Student: A lone tryptophan sits near the end of this target sequence, from a polymer-forming cytoskeletal family protein of Clostridioides difficile. How does the minibinder meet it?

Target: MNEELSSLRFDGVGKCKGGIFDNVNISGTGKIEGSVKCSKFDSSGSAKVFGTTECNEFFTSGLSKVEGNILASKVEISGLLRCTGNINSVEIDTNGIINVEGSIKSDIIHGEGYLKANENIDCENVNLSGILECNGFLNCEEVNIKWNF

Starting binder: PLKLKKAEFIEEDGKNKIIIILSEKAEEPILEYGEWSLNGTTVEVWPDEDGDVHLKIKKANVELEVIIED

Predicted starting complex, target first:
Amino acid sequence: MNEELSSLRFDGVGKCKGGIFDNVNISGTGKIEGSVKCSKFDSSGSAKVFGTTECNEFFTSGLSKVEGNILASKVEISGLLRCTGNINSVEIDTNGIINVEGSIKSDIIHGEGYLKANENIDCENVNLSGILECNGFLNCEEVNIKWNF
Amino acid sequence: PLKLKKAEFIEEDGKNKIIIILSEKAEEPILEYGEWSLNGTTVEVWPDEDGDVHLKIKKANVELEVIIED
Repeated sequence: MNEELSSLRFDGVGKCKGGIFDNVNISGTGKIEGSVKCSKFDSSGSAKVFGTTECNEFFTSGLSKVEGNILASKVEISGLLRCTGNINSVEIDTNGIINVEGSIKSDIIHGEGYLKANENIDCENVNLSGILECNGFLNCEEVNIKWNF
Repeated sequence: PLKLKKAEFIEEDGKNKIIIILSEKAEEPILEYGEWSLNGTTVEVWPDEDGDVHLKIKKANVELEVIIED
């Protein structure tokens, strides 16, 4: 009897429908055709989600593309994240590239690299060493940006 | 390395806007370092000891435009 949620793991090439999982781990190439709810989403390979990803922790050290929203307590990126919807989080920690076609809402955004929102950024604190691009309004209590050369 | 060519805090059509222009070819920065306040928002731009440019915005409700010139 399985009373606990199953985890989803791609070490090679695979695809599945969306669903509710404990952990999602992608070290190969994974395609999820639908929305995902999980505790931890972790991609060190190439991940594509056709739907919203809702989790506690969202990690990408490879490539992730989410065609939908990301709702996560923590988003941690050291590779490339593309999100066609919005990101709603508590903390975003980046050393890579985050490209969001919608808005970003978070309490904290910090790290290095490139962060783009095509709409608004709503945040308490931004501390970024690199490039912040916001095509809408930047609504934050405090923004600190350092341009490294 | 990128250098600050221009930093400008303006109001256009009732909205606050911050314009930052960076360039690798700026021989002398147009020095717009300092601190400004407008409509409850404060903006500070300064170079640190390594020459890296910092931007600090408090109580931001702004459009931010950053232009990197060749």

Tutor: That is target W147, surrounded by binder I20, L22, V53, L55 and V66. Binder strands 5 and 6 and their connecting loop form backbone hydrogen bonds along the target from L138 to W147. Every structure and change in binding here is predicted rather than measured. Each step is compared with the reference, the best design so far.

Student: What do the binder replacements D52Y, L55W and V66F do?

Tutor: Predicted binding is greatly reduced. On strand 5, Y52 reaches beyond target K146 to W147 and N148, but W55 loses W147. On strand 6, F66 leaves W147 for target I131, L132 and E133. Binder I20 and V53 also stop packing against W147, suggesting that the added bulk disrupts the cluster around it.

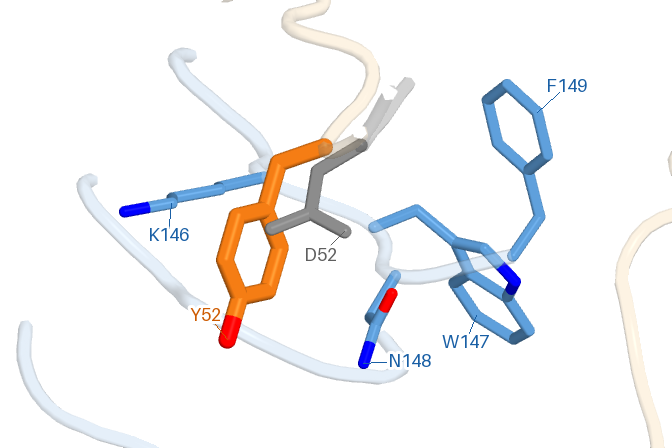
D52Y beside target K146, W147, N148 and F149, with the old side chain gray, the new one orange and target residues blue. The close-ups each come from a single predicted structure, whose polar contacts are dashed; some don't hold up in repeat predictions, and the text doesn't count them.

Student: What about E63P?

Tutor: It is expected to hurt badly. Binder E63, on strand 6, lies against target F137, and the variant cannot be placed reliably on the target. Proline lacks a backbone amide hydrogen and may distort the strand.

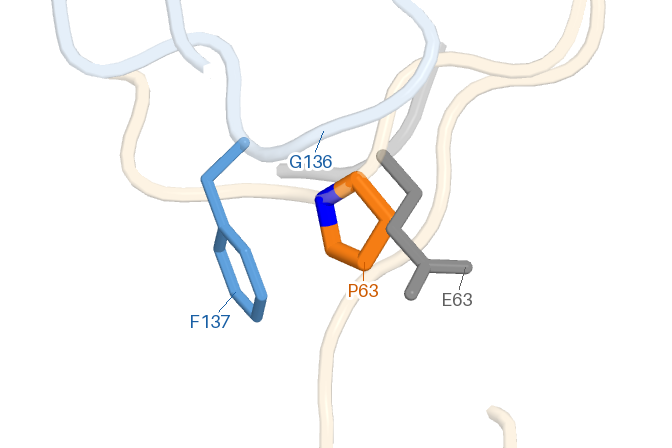
E63P near target G136 and F137.

Student: And L22A, K58R and L64M?

Tutor: They are predicted to diminish binding. A22 on strand 2 still meets target W147, R58 remains marginal, and M64 adds target C134 to L138. Alanine may cover the tryptophan less well than leucine, though its effect is not isolated.

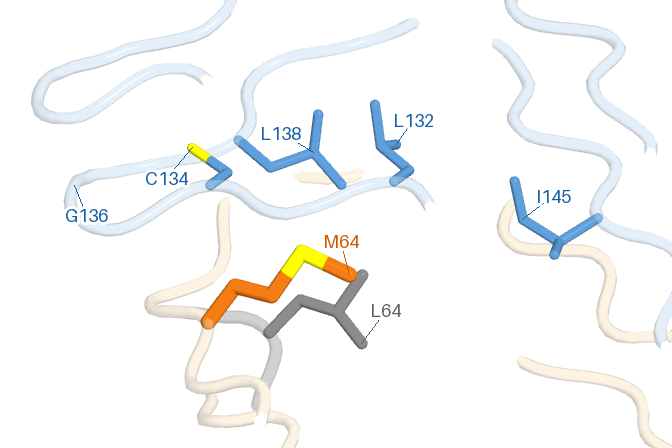
L64M among target L132, C134, L138 and I145.

Student: How do P1M and I20V fare?

Tutor: Predicted binding is reduced. The binder's first residue loses its faint touch on target F149. V20, on strand 2, keeps target W147, but binder L22 shifts from there to target I131, and binder L64 loses target L138. The shorter side chain may unsettle nearby packing.

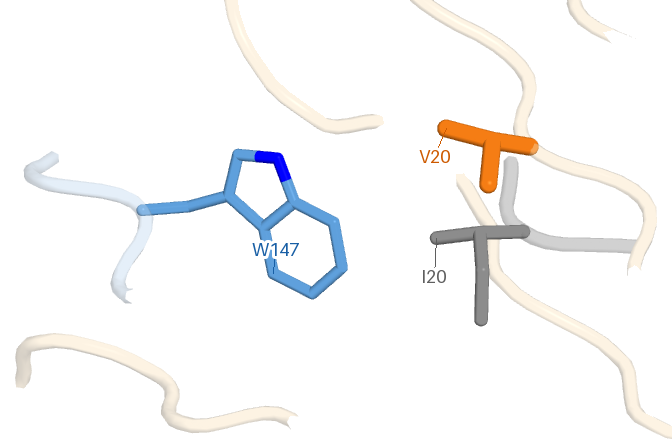
I20V beside target W147.

Student: What happens with P1D, N61M and V62S?

Tutor: These are expected to hurt. D1 makes no lasting contact, and M61 only grazes the target, as asparagine does. S62 keeps strand 6's backbone hydrogen bond to target L138 but loses valine's packing against it, a plausible cost of putting a small polar group beside leucine.

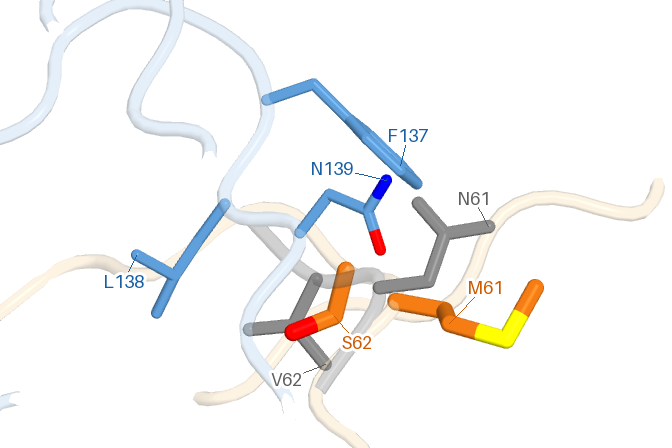
V62S and N61M near target F137, L138 and N139.

Student: And L2K, I57T and K59E?

Tutor: Predicted binding is sharply reduced, with no dependable bound arrangement. In the reference, L2 covers target F149, I57 rests on target V143, and K59's backbone bonds to target E141. Weaker hydrophobic packing or repulsion between glutamates could contribute.

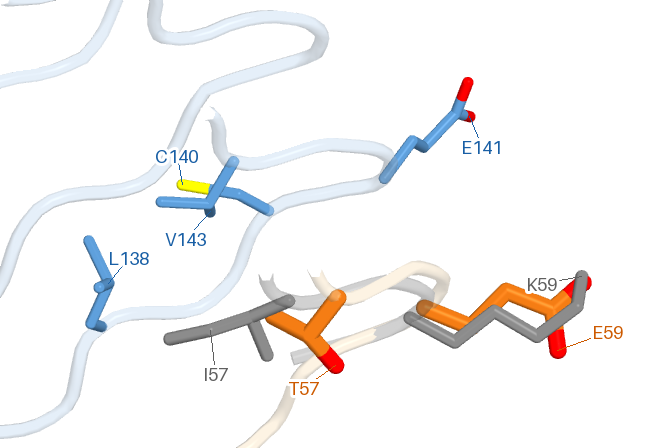
I57T and K59E near target L138, C140, E141 and V143.

Student: What does H54W do?

Tutor: It is predicted to diminish binding. On strand 5, histidine touches target K146, while tryptophan also reaches N144 and I145. However, binder K56 loses its salt bridge and packing with target E142, and binder L64 loses target L138. The wider local contact apparently does not compensate.

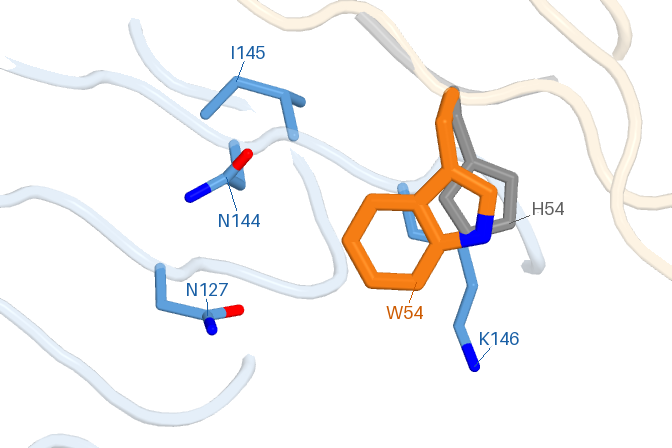
H54W beside target N144, I145 and K146.

Student: How about I57M, A60M and E63D?

Tutor: They are expected to hurt severely. The original residues contact target V143, C140 and F137, respectively, but the variant has no trustworthy placement. Methionines may fit poorly where a branched isoleucine and a tiny alanine flank the binder's loop.

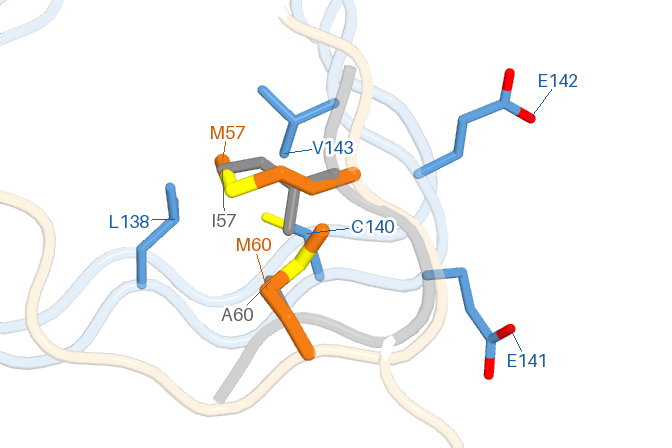
A60M and I57M near target L138, C140 and V143.

Student: And V53W?

Tutor: Predicted binding is essentially unchanged. W53 preserves valine's backbone hydrogen bond and packing with target W147. Binder L4, L22 and L64 pick up target W147, I131 and L132, respectively, without evident benefit. This strand 5 position seems to have room for a large ring.

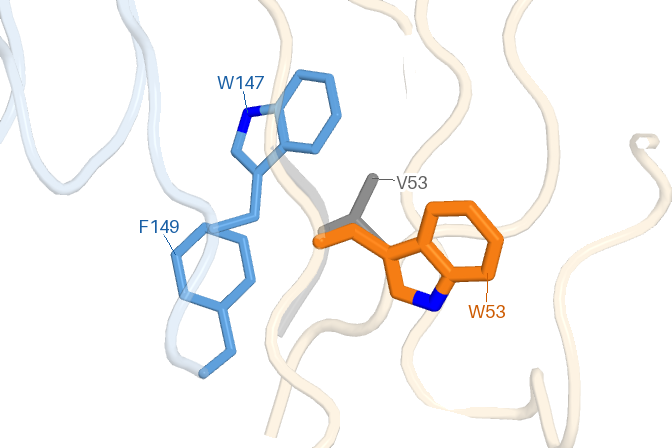
V53W beside target W147 and F149.

Student: What about V66W?

Tutor: This replacement is expected to hurt. Valine touches target W147, whereas tryptophan lies against I131, L132 and E133, as F66 does in the first step. Binder L22 also loses W147. A large ring probably cannot fit valine's place in the cluster.

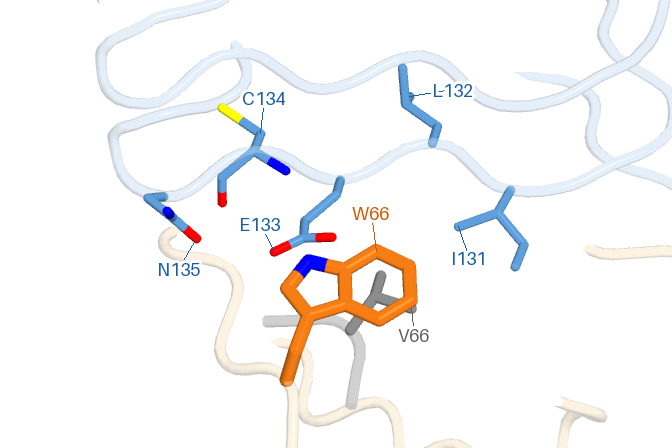
V66W near target I131, L132 and E133, with the old binder laid onto the new pose.

Student: And L55W alone?

Tutor: It is predicted to diminish binding greatly. Leucine nestles against target I145 and W147, and with tryptophan no reliable complex emerges. Crowding is a likely cause, and might also account for much of the first step's loss.

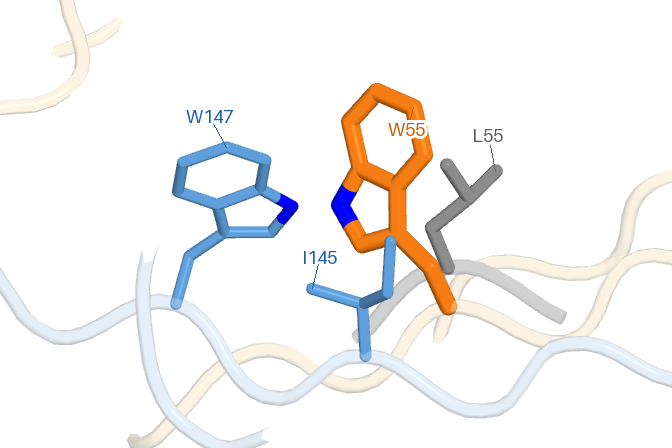
L55W beside target I145 and W147.

Student: What comes of K3E, L55F and K56R?

Tutor: Predicted binding is reduced. E3, on strand 1, settles against target F149. R56 keeps the salt bridge to target E142, loses packing there and gains a hydrogen bond to N144. F55 retains target W147 and its backbone bond to I145, but no longer packs against I145. This again hints that leucine fits better than a ring.

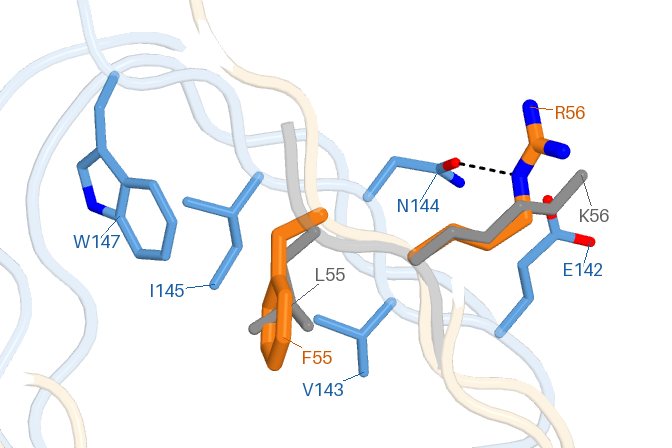
L55F and K56R near target E142, N144, I145 and W147.

Student: What does H54N do?

Tutor: It is predicted to boost binding, and this design becomes the reference. N54 still touches target K146, which gains a salt bridge from binder D48. Binder I68 now meets target I131 and F149, although binder K56 loses target E142. Tryptophan at 54 costs that same bridge, so the difference may be that compact, polar asparagine lets the new contacts form.

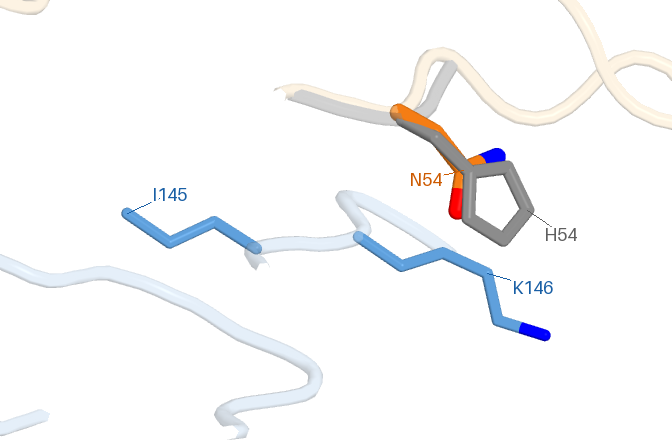
H54N beside target I145 and K146.

Student: How do K59R and I68F fare?

Tutor: Predicted binding is improved, and both are carried forward. R59 keeps the loop's backbone bond to target E141. F68, on strand 6, retains target I131 and F149 and adds W147. Binder K56 regains its bridge to target E142, while binder D52 loses contact with W147. Aromatic packing is an attractive explanation, but neither replacement is tested alone.

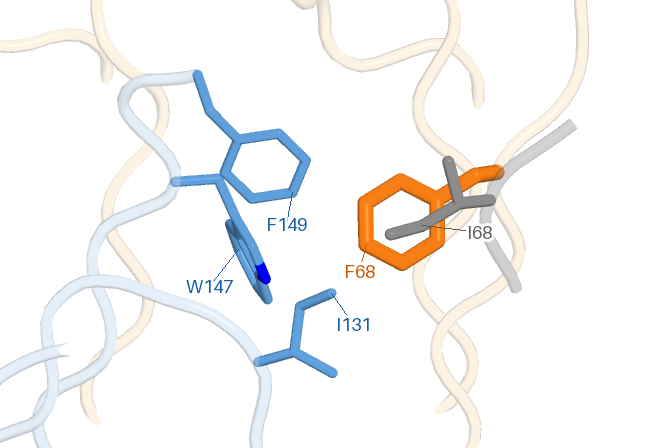
I68F among target I131, W147 and F149.

Student: And Y33K, G34L and K58R?

Tutor: They are expected to help, and all join the reference. Binder positions 33, in a loop, and 34, on strand 3, have no persistent target contact before or after. Position 58 still only brushes target E141 and E142. The contacts do not explain this gain.

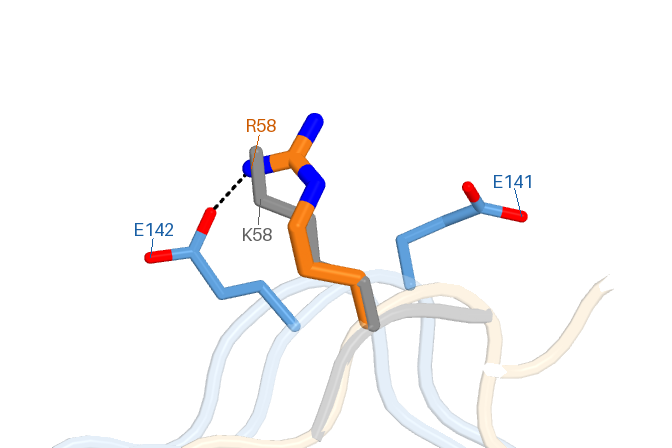
K58R near target E141 and E142.

Student: What about V66T?

Tutor: Predicted binding is about the same, so valine stays. Threonine has a similar branched shape and also rests against target W147, suggesting that size matters more here than a fully nonpolar surface.

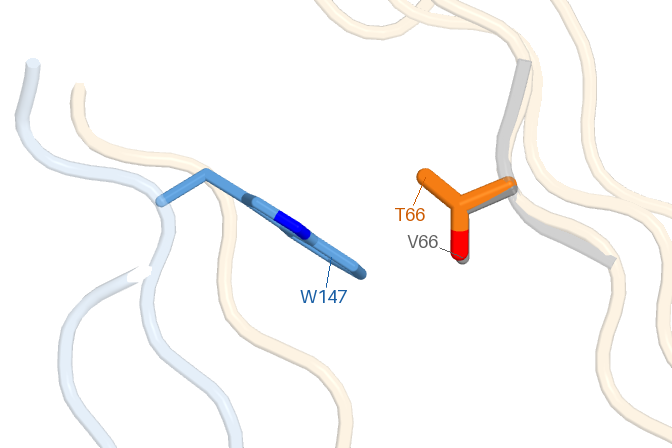
V66T beside target W147.

Student: And I18V together with V66T?

Tutor: The pair is expected to make little difference and is not kept. Position 18, on strand 2, has no stable target contact with either residue, and T66 still meets target W147. Binder K56's bridge to target E142 and binder I57's packing against target V143 disappear without clear cost.

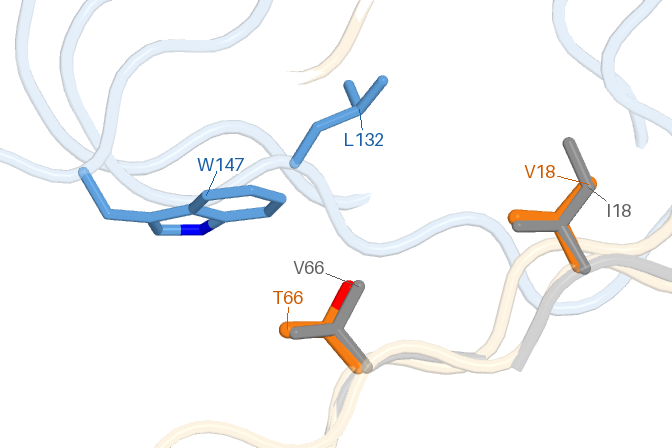
V66T and I18V with target L132 and W147.

Student: Which design is best overall?

Tutor: The one carrying Y33K, G34L, H54N, K58R, K59R and I68F, whose predicted binding is greatly improved over the start, with a confidently modelled interface.

Final binder: PLKLKKAEFIEEDGKNKIIIILSEKAEEPILEKLEWSLNGTTVEVWPDEDGDVNLKIRRANVELEVIFED

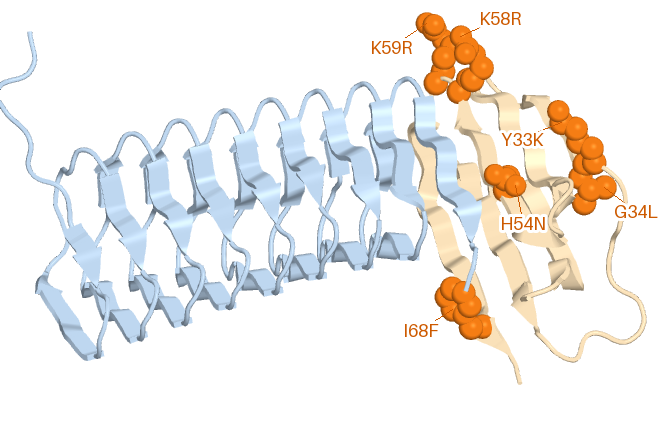
The whole final complex, with the target pale blue, the binder pale orange and side chains that differ from the start as orange spheres.

Student: What does this target want from a binder?

Tutor: The predictions favor backbone pairing through binder positions 53, 55, 57, 59, 60 and 62, plus a closely fitted hydrophobic cluster around target W147. That cluster uses binder I20 and L22, leucine at 55, valine or tryptophan at 53, a small branched residue at 66 and, probably, phenylalanine at 68.

Further along, they favor keeping binder I57, A60, V62 and L64 as nonpolar partners for target V143, C140 and L138. Beside target K146 they favor asparagine at binder position 54, with binder D48 supplying the opposite charge.

They argue against tryptophan at 54, 55 or 66 and proline at 63. Less certainly, since these replacements come in groups, they also argue against phenylalanine at 55, smaller residues at 20 and 22, polar ones at 57 and 62, and methionine at 57 and 60.